# Substitutions in a minibinder against a DUF2500 family protein

The target is a DUF2500 family protein from Erysipelotrichaceae.

Target sequence: MKNERIEIQATLSEKKDGDYFPIPGRVPQPTQIYELHFDTETGPVILEVSAFEYDVVEVGDHGVLVYEGNKLISFGDKIKEFHM

Starting minibinder: SNYEVEEMEARGIPVRIEREIGSNVVSIIFNVEKGSPAAKLSIKELFSIAKEVKKELERRYPNERLEFVMKLV

The predicted pose of the binder on its target:
Amino acid sequence: MKNERIEIQATLSEKKDGDYFPIPGRVPQPTQIYELHFDTETGPVILEVSAFEYDVVEVGDHGVLVYEGNKLISFGDKIKEFHM
Amino acid sequence: SNYEVEEMEARGIPVRIEREIGSNVVSIIFNVEKGSPAAKLSIKELFSIAKEVKKELERRYPNERLEFVMKLV
Repeated sequence: MKNERIEIQATLSEKKDGDYFPIPGRVPQPTQIYELHFDTETGPVILEVSAFEYDVVEVGDHGVLVYEGNKLISFGDKIKEFHM
Repeated sequence: SNYEVEEMEARGIPVRIEREIGSNVVSIIFNVEKGSPAAKLSIKELFSIAKEVKKELERRYPNERLEFVMKLV
């Protein structure tokens, strides 16, 4: 069984949104990026999320973070996922 | 940035559909914050609505092998 899913207690420590210029020196074409930075007992976890996920969480929120690779699955009571 | 997004209604309930580019996973998303239309429904009722949305998306994209998750935010 391949297990890339991680469950860990986390506190949301920082939210970052910003423009990203993937090719320096060209005409600026910003790409909107939304990052959530979590503190956990095993170190920081940084996940790129959708704007919708970004908007529903606040710095200081604490709960169980579930993620696979770089994908947020669930966080505390604010983001919950159900397999269909 | 990396997502395709669609908004629709099913049984009068707003539904947000997200699919990460390059992924076969489609998220069917309900806003369940207090005061929202979906907040009045049980998880069982929301799942029933999500199944209707899933069937419609499968009809639209019959040649794709999509996986579906329901997400409550």

All structures and effects on binding described here are computed, not measured.

## N31L

Binder N31, in strand 3, makes no steady target contact. With N31L, predicted affinity falls sharply, so the starting design remains the reference. The mutant cannot be placed reliably on the target, and the contacts do not explain why.

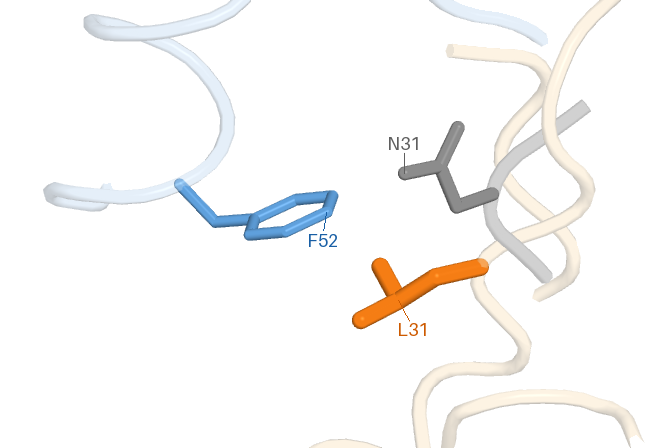
N31L beside target F52, with the old side chain gray, the new one orange and target residues blue. In every panel, a dashed line is a polar contact in that particular model; only those that persist from model to model count as bonds in the text.

## E33M

E33M replaces a binder loop glutamate that only grazes target V56. Predicted affinity is essentially unchanged, and the reference stands. Methionine finds no lasting contact, suggesting that this position contributes little.

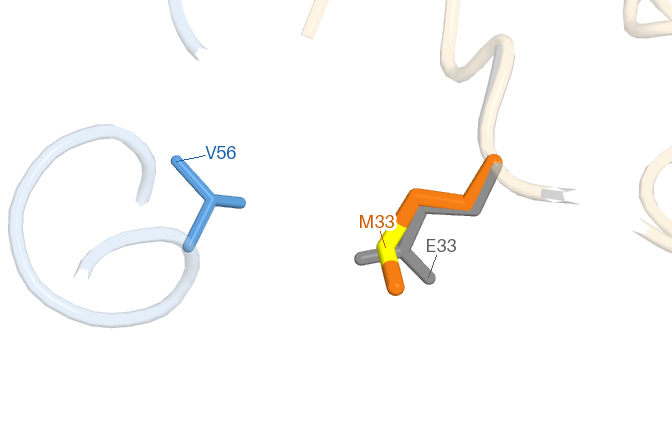
E33M with target V56.

## E33V, L72K and V73D

Besides loop residue E33, this mutant alters binder strand 4, where L72 pairs its backbone with target K80 and packs against F82, and V73 rests on target F52, V56 and I79. It scores far below the reference, with no dependable binding mode. Introducing charges at two hydrophobic contacts is a plausible cause, though no substitution is isolated.

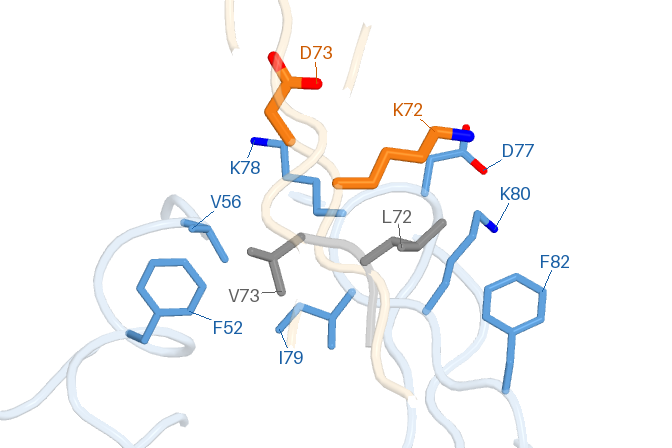
L72K and V73D overlaid on the reference pose, near target F52, V56, I79, K80 and F82.

## V32R

V32R puts a long, positive side chain at a binder loop position without steady target contact. Predicted affinity decreases steeply. The modelled complex is uncertain, and no lost valine contact accounts for the result.

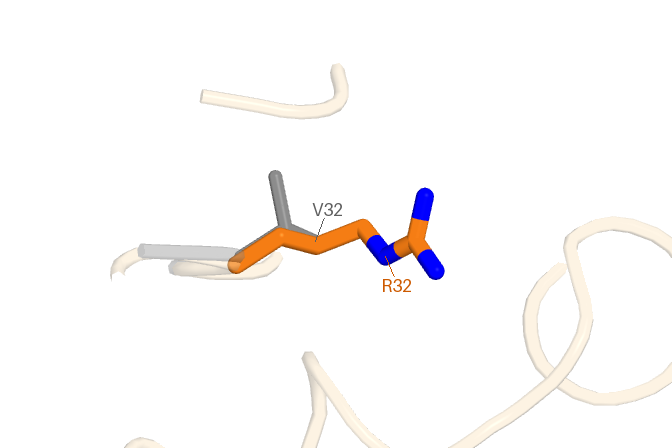
V32R overlaid on the reference pose, with no target residue close enough to draw.

## F47R

In binder helix 1, F47 packs against the target's terminal M84. The F47R mutant scores far below the reference and has no well-defined pose. A charged group is probably a poor replacement for an aromatic ring beside methionine.

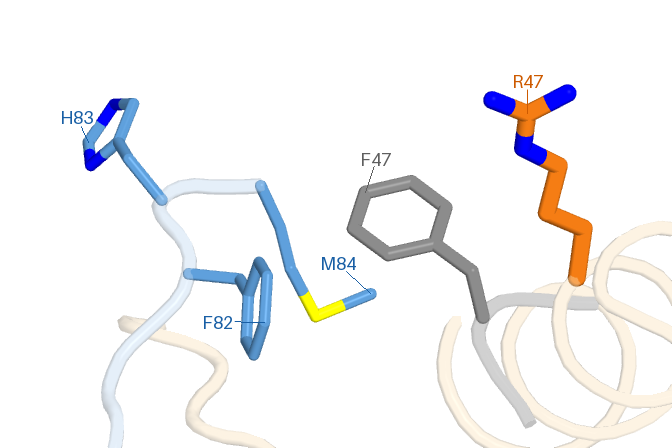
F47R overlaid on the reference pose, near target F82, H83 and M84.

## R16I, K54M and K71W

Binder R16, in strand 2, lies against target F52, and K54, in helix 1, against target M84. Binder K71, in strand 4, forms salt bridges with target E53 and E81. Making all three hydrophobic decreases predicted affinity and leaves the placement unresolved. Tryptophan cannot form those salt bridges, which may contribute.

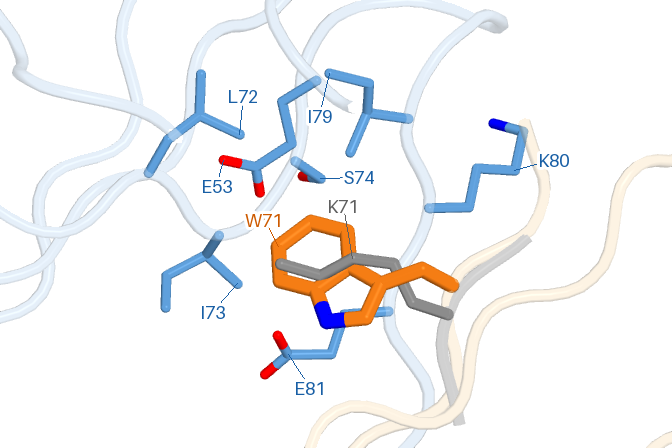
K71W overlaid on the reference pose, near target E53, I79 and E81.

## A50G, K51Y and L72F

In binder helix 1, A50 packs against target M84 and K51 just brushes it, while binder L72 contacts target K80 and F82. The mutant scores below the reference, and its docking is uncertain. Glycine may loosen the helix, or the added rings may crowd their neighbors.

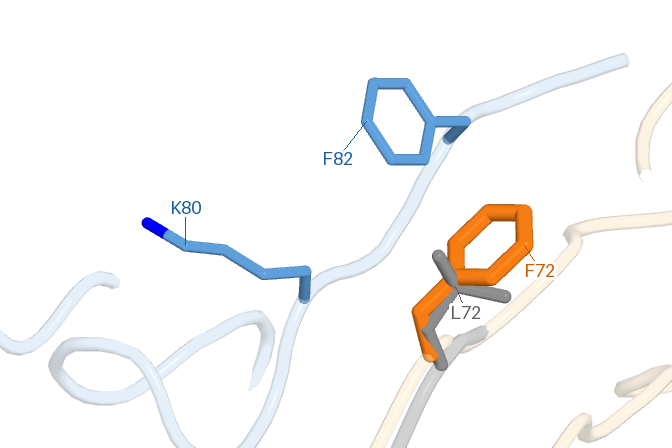
L72F with target K80 and F82.

## E18Q, A50N and F68Y

Binder E18, in strand 2, hydrogen-bonds to target S50. Binder A50 and F68 both pack against target M84, with which F68, in strand 4, also pairs its backbone. Predicted affinity falls a long way, and no trustworthy pose emerges. Added polarity around the methionine could be responsible, although E18Q cannot be excluded.

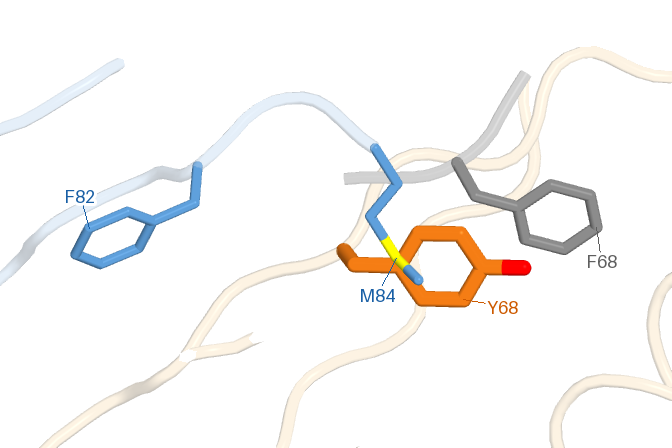
F68Y overlaid on the reference pose, near target F82 and M84.

## K71R

Binder K71 bridges target E53 and E81 and packs against I79 and E81. K71R preserves its positive charge. The mutant scores far below the reference and cannot be positioned with confidence, so the contacts offer no explanation.

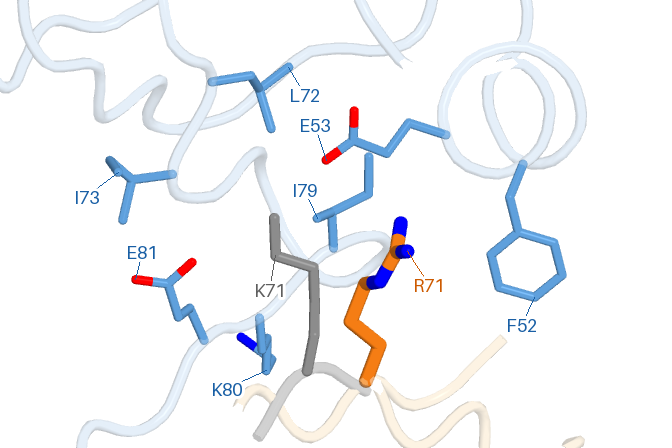
K71R overlaid on the reference pose, near target E53, I73, I79 and E81.

## S1P, I28L and I43Y

The binder's terminal S1 hydrogen-bonds to target E48, its strand 3 residue I28 lightly touches target M84, and its helix 1 residue I43 packs against target F82. Predicted affinity decreases, leaving the starting design as the reference. Without a reliable complex, the loss cannot be traced to any one substitution.

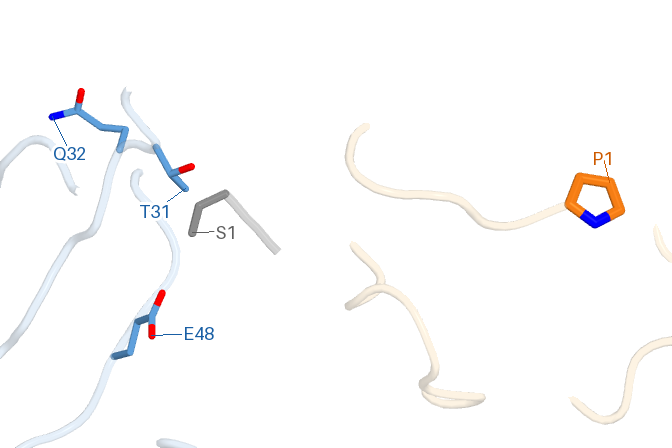
S1P overlaid on the reference pose, near target T31, Q32 and E48.

## V32R, I43D and K71R

This mutant combines two earlier substitutions with an aspartate at binder position 43. In the reference, V32 has no steady partner, I43 meets target F82, and K71 bridges target E53 and E81. Predicted affinity rises sharply, and the mutant becomes the reference.

Binder D43 forms a salt bridge with target K80 while still touching F82. Binder R71 keeps both salt bridges and adds a hydrogen bond to the backbone of target I73. Binder R32 hydrogen-bonds to the backbone of target D77, though it sits near the like charge of K80. Elsewhere, binder F47 and L72 gain packing against target F82 and K80, respectively, and binder S1 loses its bond to target E48.

Each arginine alone lowers predicted affinity, so the gain depends on the combination. D43 may offset the repulsion between R32 and target K80, but it is not tested alone.

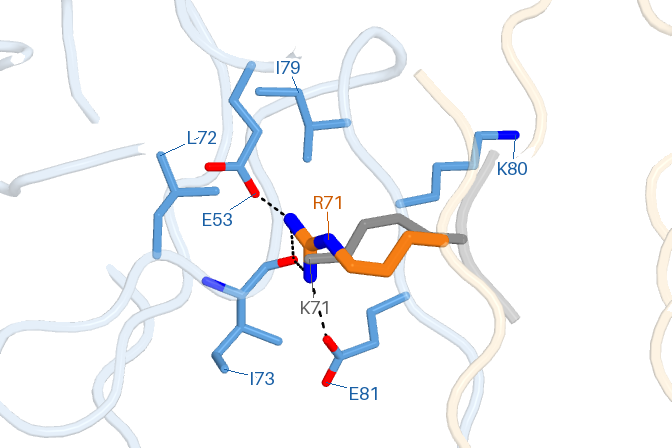
K71R with target E53, I73 and E81.

## V69L

Binder V69, in strand 4, packs against target E81 and H83. With V69L, predicted affinity increases, and this mutant takes over as the reference. Leucine keeps the same partners, and its longer side chain probably covers them more fully.

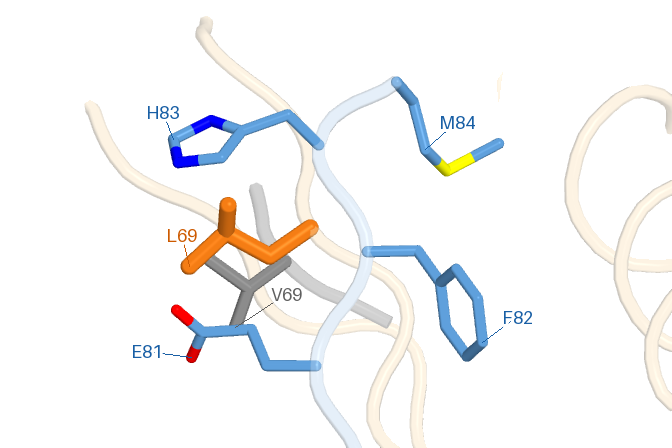
V69L with target E81, F82, H83 and M84.

## N31L on the current reference

Binder N31 now makes glancing contact with target F52. The N31L mutant scores far above the reference and replaces it. Leucine packs against F52, and binder V73 gains packing against target F52 and E53. The same substitution sharply lowers predicted affinity in the starting design, so this hydrophobic contact seems to help only once other interactions hold the binder in place.

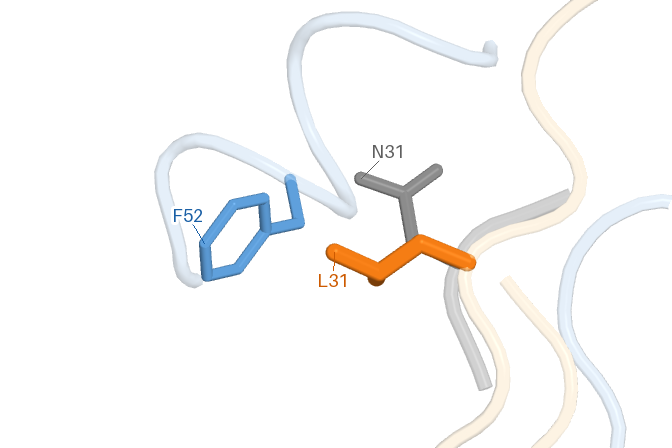
N31L with target F52.

## R16L, L31F and V73E

Binder R16, L31 and V73 all pack against target F52, and V73 also meets target E53 and V56. Predicted affinity falls, and the reference is retained. Binder F31 still reaches the aromatic ring, but L16 loses steady contact, and E73 trades packing for a negative charge near target E53. Repulsion and reduced coverage of the target helix are both plausible causes.

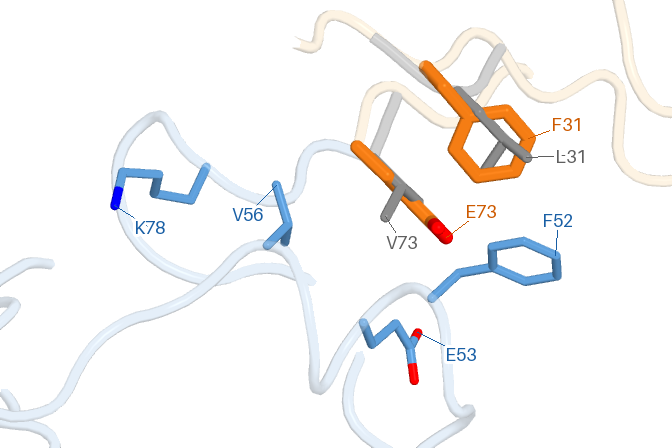
V73E and L31F with target F52, E53, V56 and K78.

## K51W

Binder K51 packs against target M84 from helix 1. K51W scores about level with the reference and is not adopted. Tryptophan touches the same residue, so extra hydrophobic bulk apparently adds little here.

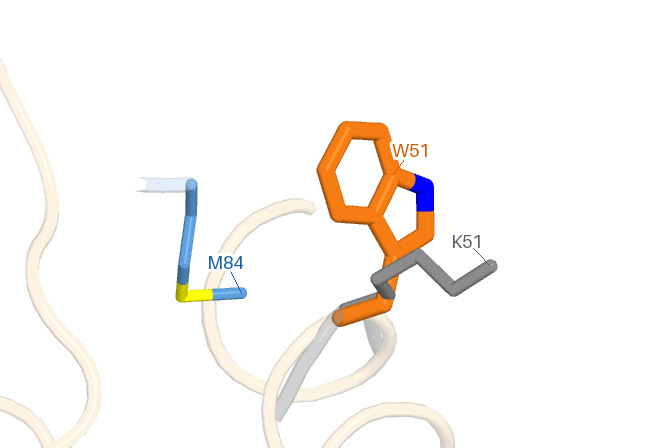
K51W with target M84.

## K54R, R71E and L72K

Binder K54 contacts target M84, R71 engages target E53, E81 and the I73 backbone, and L72 lies against target K80 and F82. Predicted affinity decreases drastically, and the binding mode becomes indeterminate. In the reference arrangement, binder E71 would face two glutamates and binder K72 a lysine, making charge repulsion a likely contributor.

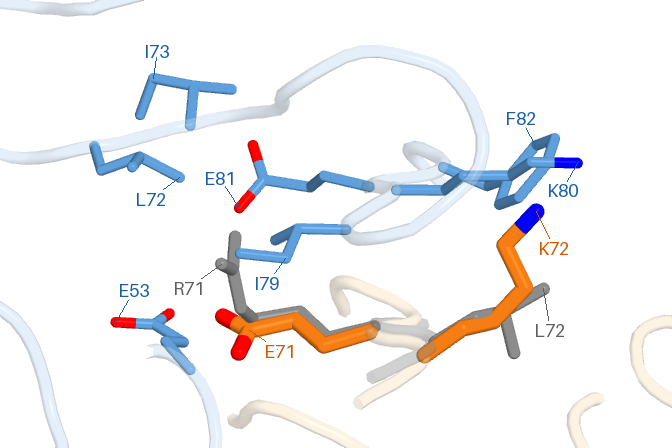
R71E and L72K overlaid on the reference pose, near target E53, K80, E81 and F82.

## L31Y, K51R and R71K

Binder L31 and K51 pack against target F52 and M84, respectively, while R71 bonds to target E53, E81 and I73. The mutant scores far below the reference. Binder Y31 and R51 keep their partners, but K71 retains only the salt bridge to target E53. That thinner network may explain the decrease, although tyrosine could also fit less well than leucine.

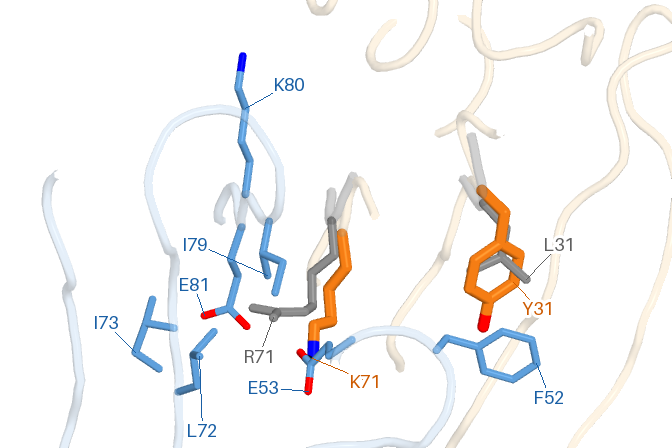
R71K and L31Y with target F52, E53, I73 and E81.

## Final design and target preferences

The best design carries N31L, V32R, I43D, V69L and K71R. It scores far above the starting design, and its interface is predicted with confidence.

Final sequence: SNYEVEEMEARGIPVRIEREIGSNVVSIIFLREKGSPAAKLSDKELFSIAKEVKKELERRYPNERLEFLMRLV

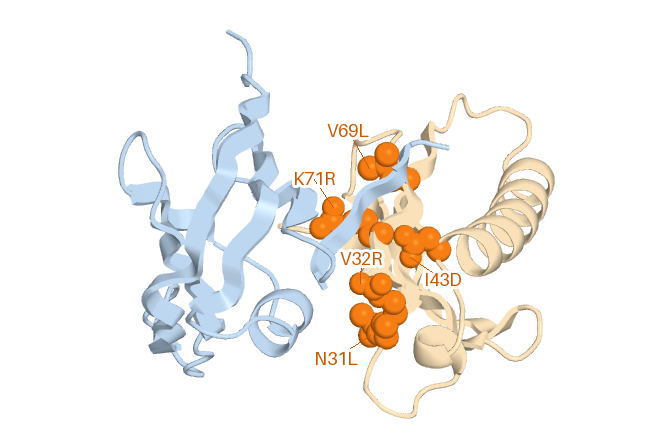
The final complex, with the target pale blue, the binder pale orange and side chains that differ from the start as orange spheres.

The predictions favor a binder strand whose backbone pairs with target M84, F82 and K80, here through F68, M70 and L72. Nonpolar side chains at binder 47, 50, 68, 70 and 72 cover target F82 and M84, and leucine is preferred over valine at binder 69. On the target helix, binder L31 and V73 provide aliphatic packing around F52, alongside R16.

The favored charges come as a set: arginine at binder 71 for target E53 and E81, aspartate at binder 43 for target K80, and arginine at binder 32 for the backbone of target D77 and K78. Neither arginine, nor L31, improves predicted affinity alone in the starting design. Binder positions 33 and 51 each tolerate a hydrophobic replacement without benefit.

The predictions argue against arginine at binder 47 and, on evidence from combined substitutions only, against acidic residues at binder 71 or 73, lysine at 72, and added polarity around target M84.